User: The target is an Apea-like HEPN domain-containing protein from Tumebacillus avium.

Target sequence: MYENKIYIAPNYTLDECKQLFFNLTVSSDNDTWEEALEIFSDRMDARFFDAIQLLLEQCHRKGQQWQHNLSFSIMALNCLLIETLQQFYEGLESTPSRRNQDAFRKFLRRSVHFNFPRAIADQFYGKIRCGILHQAETKDNVALSFTNFGPMVEYTEHGWLVFNVNYVTEALIKEYVDYCNRLRLSSETELRQNFINKMIYITTKANSQNAQVFPRRP

Starting binder: MKRNPARLFRILLLARGIEPEDLVGMTVEVGSQSFTGDLLVKSVRKEGKRYIIEAESEEKEKVRVILDFANKKIVLVREGEKPEPAAHMIR

Folding the sequences together gives this model.
Amino acid sequence: MYENKIYIAPNYTLDECKQLFFNLTVSSDNDTWEEALEIFSDRMDARFFDAIQLLLEQCHRKGQQWQHNLSFSIMALNCLLIETLQQFYEGLESTPSRRNQDAFRKFLRRSVHFNFPRAIADQFYGKIRCGILHQAETKDNVALSFTNFGPMVEYTEHGWLVFNVNYVTEALIKEYVDYCNRLRLSSETELRQNFINKMIYITTKANSQNAQVFPRRP
Amino acid sequence: MKRNPARLFRILLLARGIEPEDLVGMTVEVGSQSFTGDLLVKSVRKEGKRYIIEAESEEKEKVRVILDFANKKIVLVREGEKPEPAAHMIR
């Protein structure tokens, strides 16, 4: 039997997600919240962590020269992950372009795993996120490192600001795990409501596109 | 934890530049339904795509941890008990 379905995550259809997320509340029981988080993690694995793992495995296998080239790809995924997680933290359908800098600043300053000073967070946005999108290399005295030692971010003695790709990736994973763990706590009512709002936006957008019979294949 | 803990653990190992075999002599924190705590890694052996970790708790209980990266799972086996799903406790 042939059947076309829209998927919110690789293992979860639109219909399954509508039933869950439209009835999910901040006070829903633990089993319901674990199901919601399973769908969320399935989606996040498919969109981010599968790719990050493959790139890191290639860096490990191929050595330093490939680490340098692939570090930009990993950092691009990290930047997209930051934008996505911040939308979840705030319950936003999207981040308007004029507010992207503020979203990065909030994320990088709030997280205990980053805890960047404002100036460092703004340099990350302006020179890493925006630089990667437009130049394919760092400029203006900002660079990437791929070492397994030293700090996540530092100024060199020559005034270069250097971000470590491995440690930024690690900090993001820790923040993602913390986010998921906080959602398991019934006391996190605002965080839970923002998650629900974001998942409703995702589900509603997918449902509207299905009703409009949009083209869906690459 | 019902997420894919093996994937995140693998990414953390890669980010730190170590392989599972490098865990010998280190302490790892693991959580499951029946156990949460620090495990001192005594040995690691590779069996195909899986890593079999023999470890000890702070109470000297023998605990086996199976890292199955191909099937995206971590399994914990306490002495005399049935295998159960587990996760590396990040932080």

Reply: All structures and binding outcomes here are computed predictions, not measurements.

User: The first mutant combines I11F and R16T. In the binder's first helix, Ile11 packs against target Phe49, Gln53 and Ile173, while Arg16 forms a salt bridge with Glu170 near the like-charged Lys174. Is this pair bad news for binding?

Reply: Yes, predicted binding suffers, and no reliable complex emerges. Phenylalanine may crowd the site and threonine cannot form the salt bridge, but their effects can't be separated. The parent remains the starting design.

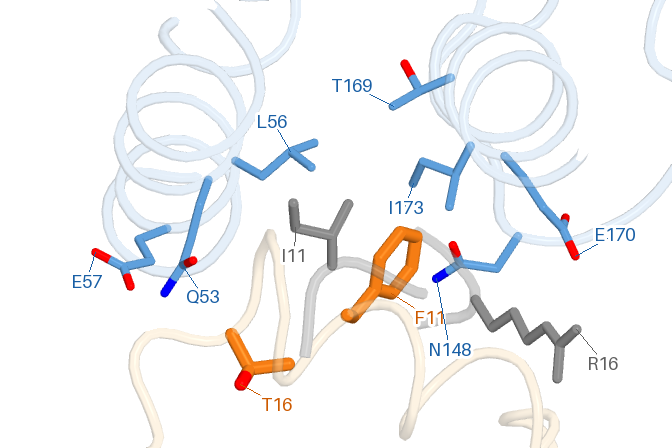
I11F and R16T near target Gln53, Glu170 and Ile173, with old side chains gray, new ones orange and target residues blue. Each close-up shows one of several predicted models, with close polar atoms joined by dashes; the text goes by what most predictions agree on, which may be fewer bonds.

User: Binder loop residue Arg3 touches target Ser41 and lies near Arg184. I only have budget for improvements. Does R3V qualify?

Reply: It qualifies; predicted binding goes up. Val3 packs against target Tyr176 and Cys180, though binder Ile90 loses touch with Lys174. Removing a positive charge near Arg184 probably helps. This becomes the parent.

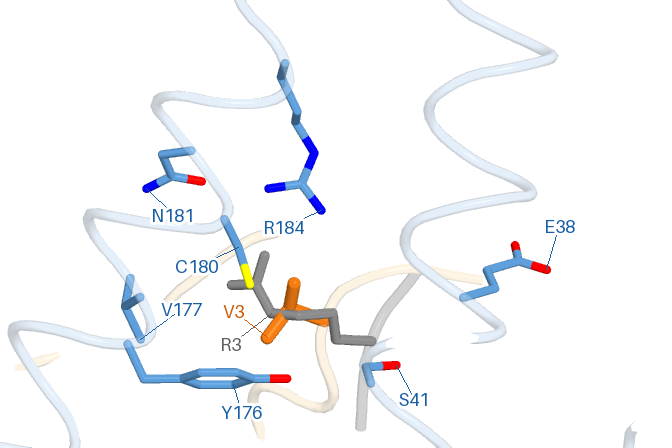
R3V with target Ser41, Tyr176, Cys180 and Arg184.

User: Binder helix residue Ala15 touches target Asn166 and makes a backbone hydrogen bond to Asn148. Terminal Arg91 makes one to target Lys174. Does the A15L, R91W mutant outperform the parent?

Reply: Yes, it is predicted to. Leu15 reaches target Leu56, Asn166, Thr169 and Glu170, and Trp91 hydrogen-bonds to Glu170. Leucine plausibly fills space that alanine left empty, but either substitution could be responsible. Both carry forward.

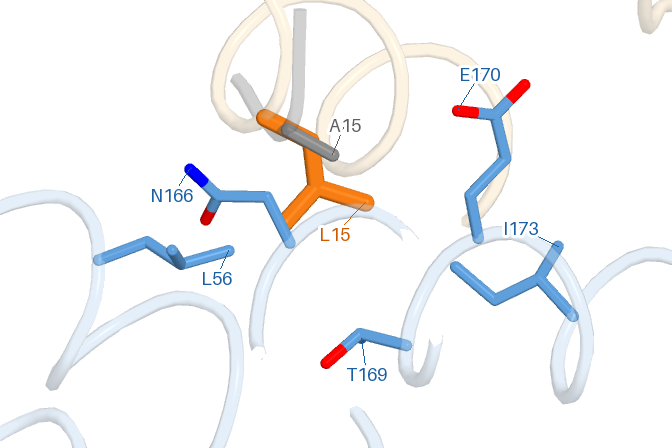
A15L with target Leu56, Asn166, Thr169 and Glu170.

User: In this parent, binder Val3 rests on target Ser41, and Ile11 on Phe49, Gln53 and Ile173. Is V3I with I11L deleterious?

Reply: Yes, deleterious in the model. Ile3 moves to target Val177 and Cys180, Leu11 adds Ile52 to its neighbors, and binder Arg16 approaches the like-charged Lys174. That repulsion or a poorer fit of either new side chain may outweigh the added packing. Neither is kept.

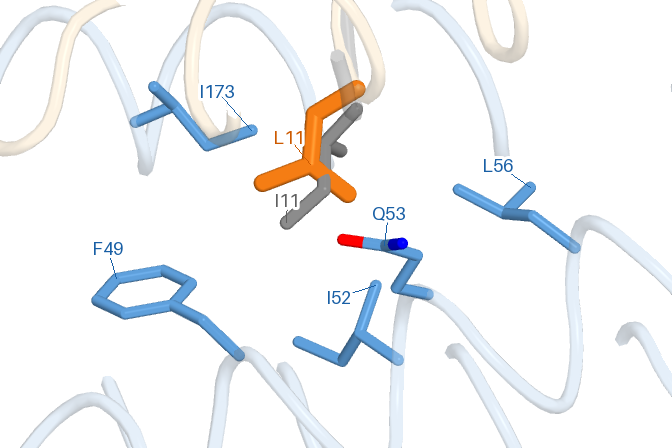
I11L with target Phe49, Ile52, Gln53 and Ile173.

User: Binder loop residue Lys2 touches target Glu38. On the helix, Arg7 packs against Phe49, forms salt bridges with Asp45 and Asp50, and hydrogen-bonds to Gln53. Should K2M with R7K go into affinity maturation?

Reply: Yes; the pair is predicted to boost binding and joins the parent. Met2 packs against target Cys180. Lys7 keeps the Asp50 salt bridge, Gln53 hydrogen bond and Phe49 contact, but only packs against Asp45. Methionine's nonpolar contact may be the gain, though neither substitution is tested alone.

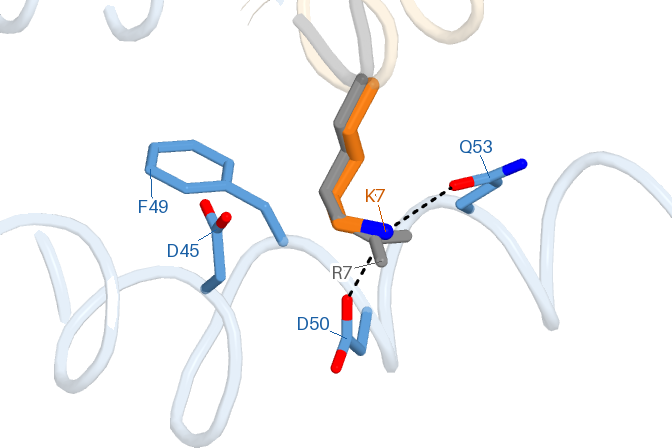
R7K with target Asp45, Phe49, Asp50 and Gln53.

User: Binder helix residue Leu12 lies against target Glu170 and Ile173. Real talk, is L12N bad news?

Reply: Yes, predicted binding suffers badly. Asn12 only grazes those residues, and binder Trp91 loses its hydrogen bonds to Glu170 and Lys174. A polar amide is probably a poor cover for Ile173. Leucine stays.

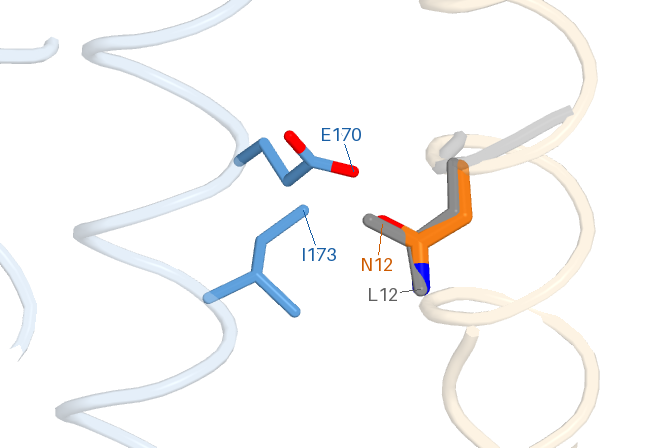
L12N with target Glu170 and Ile173.

User: One turn earlier, binder Leu8 nestles against target Phe49, Ile173 and Tyr176. Does L8A earn a place in my budget?

Reply: It doesn't; computed binding falls steeply. Ala8 just brushes target Ile173 and Val177, likely leaving a hollow beside the aromatic rings. New contacts from binder Val3 and His88 don't compensate, so the parent stands.

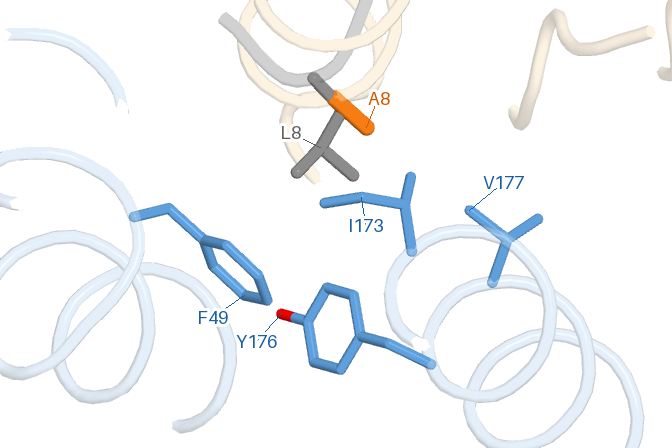
L8A with target Phe49, Ile173, Tyr176 and Val177.

User: Binder Ile11 and Leu12 share target Ile173, with Ile11 also on Phe49 and Gln53, and Leu12 on Glu170. Does the I11D, L12F mutant beat the parent?

Reply: No, it is predicted to underperform by a wide margin, with no trustworthy placement on the target. Burying aspartate beside nonpolar residues is probably costly, and phenylalanine may not fit, but the blame can't be divided. Both are dropped.

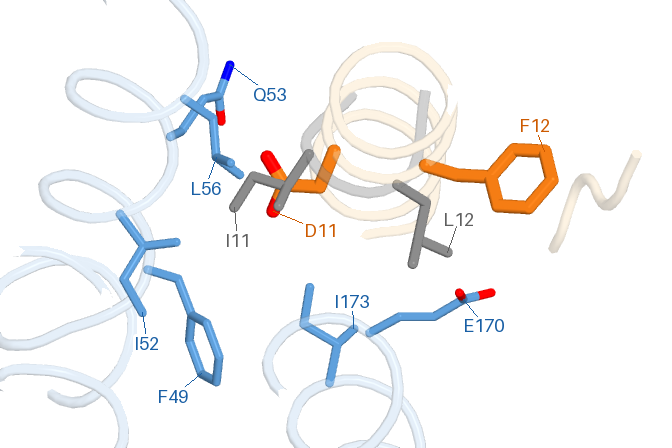
I11D and L12F with target Phe49, Gln53, Glu170 and Ile173.

User: Binder Lys7 touches target Asp45 and Phe49, pairs with Asp50 and hydrogen-bonds to Gln53. Is K7Q deleterious?

Reply: No, it is predicted to be about neutral. Gln7 still packs against Phe49 and hydrogen-bonds to Asp50 and Gln53, suggesting that the positive charge is dispensable. With no gain, the parent keeps lysine.

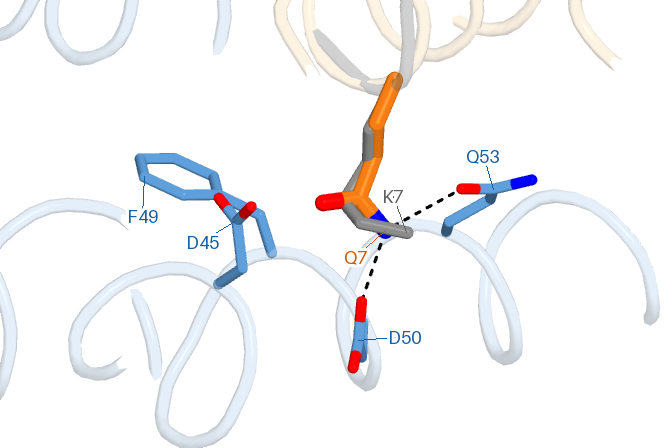
K7Q with target Asp45, Phe49, Asp50 and Gln53.

User: Binder Val3 now makes only faint contact with target Ser41. Should V3A go into the maturation round?

Reply: Yes; it gives a large predicted boost. Ala3 packs against target Asp42, and its backbone hydrogen-bonds to Ser41. Binder Met1 also gains backbone-to-backbone hydrogen bonds with Glu34 and Glu38. The smaller side chain probably lets the N-terminal loop settle against the target. This is the new parent.

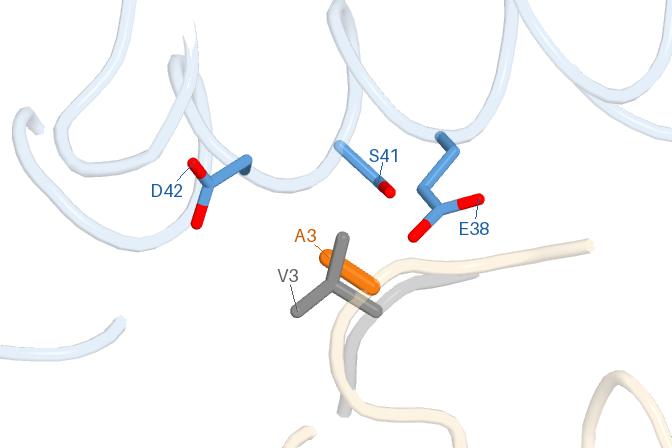
V3A with target Glu38, Ser41 and Asp42.

User: Binder loop residue Asn4 skims target Asp45, while Leu12 covers Glu170 and Ile173. Is N4D with L12E bad news?

Reply: Yes, modelled binding suffers. Asp4 sits near the like-charged Asp45, Glu12 retains only Ile173, and binder Trp91 loses its hydrogen bonds. Each substitution brings negative charge to an acidic neighborhood, so either could hurt. Neither is kept.

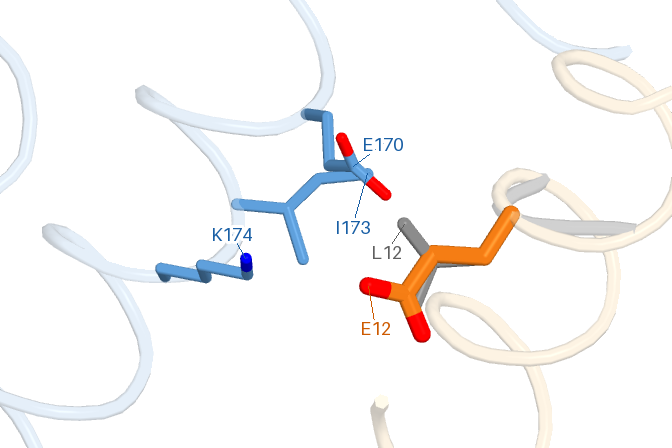
L12E with target Glu170, Ile173 and Lys174.

User: On a binder strand near the C-terminus, Ala87 hardly reaches target Arg184. Does A87I qualify as an improvement?

Reply: It doesn't; predicted binding goes down. Ile87 only grazes target Asn181 and Arg184. Elsewhere, binder Lys7 trades its Gln53 hydrogen bond for an Asp45 salt bridge, Leu14 leaves Glu57, and Arg16 and His88 gain contacts. These mixed shifts don't clearly explain the loss. Alanine stays.

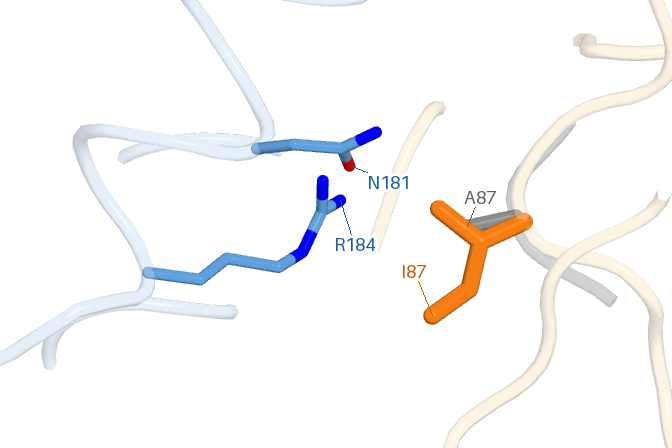
A87I with target Asn181 and Arg184.

User: Back to binder Leu12, on target Glu170 and Ile173. Does L12E alone outperform the parent?

Reply: No, predicted binding is far weaker, with no dependable complex. As with asparagine, losing leucine's nonpolar surface likely matters, and Glu170 may repel the added charge. This substitution could account for the earlier loss alongside N4D, though why that pair fares less badly is unclear. The parent is unchanged.

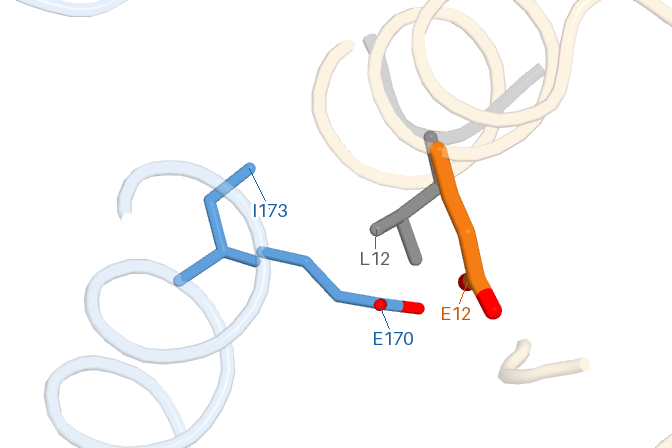
L12E with target Glu170 and Ile173.

User: Binder Lys7 still sits among target Asp45, Phe49, Asp50 and Gln53. Is K7H deleterious?

Reply: Yes, strongly so in the prediction. Yet His7 packs against Asp45, Phe49 and Asp50 and hydrogen-bonds to Asp50 and Gln53, so the contacts offer little explanation. The salt bridge goes, but glutamine manages without it. Perhaps a rigid ring fits less well than a flexible chain. Lysine stays.

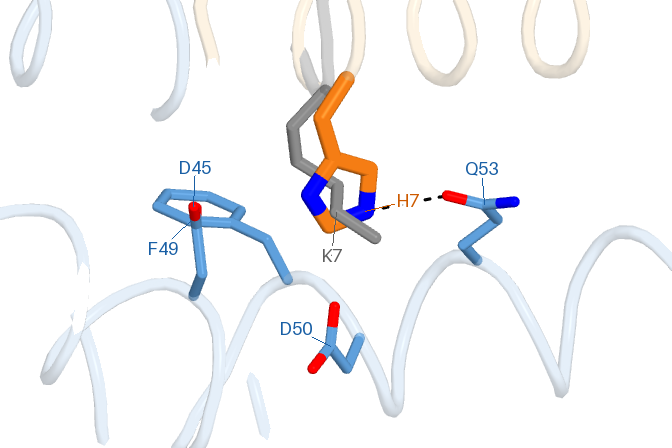
K7H with target Asp45, Phe49, Asp50 and Gln53.

User: Binder Leu15 packs against target Leu56, Asn166, Thr169 and Glu170. Should L15R go into maturation?

Reply: No; it is predicted to undermine binding severely. Arg15 gains a salt bridge to Glu170 and a backbone hydrogen bond to Asn166, but leaves Leu56 and Thr169. Binder Trp91 loses its Glu170 hydrogen bond, and Met2 its Ser41 contact. The charge pair apparently cannot replace leucine's packing, so the substitution is dropped.

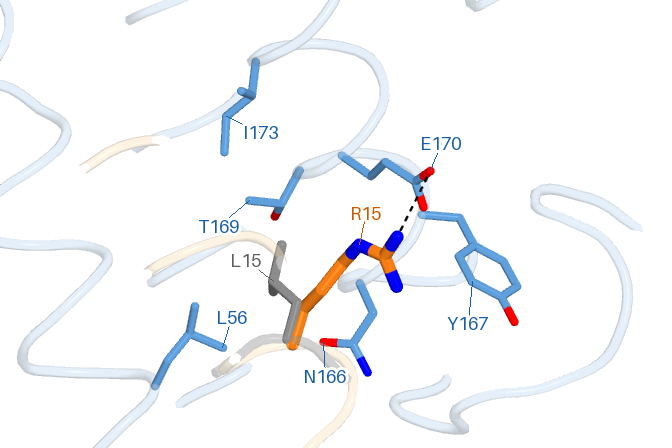
L15R with target Leu56, Asn166, Thr169 and Glu170.

User: Which design is best overall, and what does this target want?

Reply: The best carries K2M, R3A, R7K, A15L and R91W. It has a confidently modelled interface and is predicted to bind far better than the start.

Final binder: MMANPAKLFRILLLLRGIEPEDLVGMTVEVGSQSFTGDLLVKSVRKEGKRYIIEAESEEKEKVRVILDFANKKIVLVREGEKPEPAAHMIW

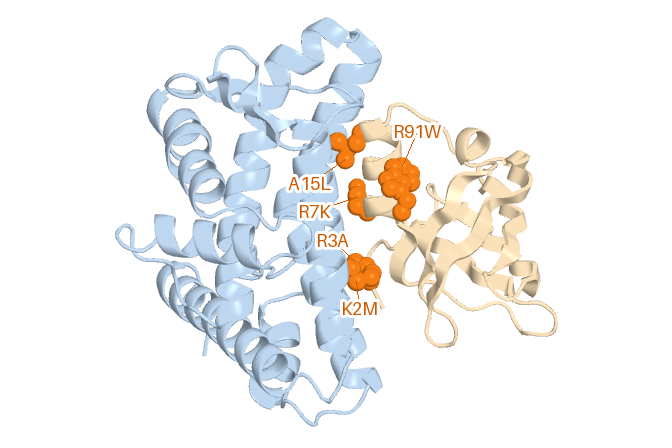
The final complex, target pale blue and binder pale orange, with side chains that differ from the start as orange spheres.

The predictions favor a nonpolar, aliphatic face on the binder's first helix: Leu8, Ile11 and Leu12 around target Ile173, with Phe49 and Tyr176 alongside, and Leu15 reaching Leu56. At its edge, position 7 suits a flexible polar side chain such as lysine or glutamine, bonding to target Asp50 and Gln53. Binder Leu14 lies against target Leu56, Glu57 and His60, while Arg16 and Trp91 engage Glu170, though their individual contributions are untested.

In the N-terminal loop, the predictions favor a small residue at position 3, with the backbone close to target Glu34, Glu38 and Ser41, and they accommodate Met2 against Tyr176 and Cys180. They argue against alanine at 8, polar or acidic residues at 12, arginine at 3 or 15, histidine at 7 and isoleucine at 87. Replacing Ile11 also looks risky, although it is only ever changed alongside another substitution.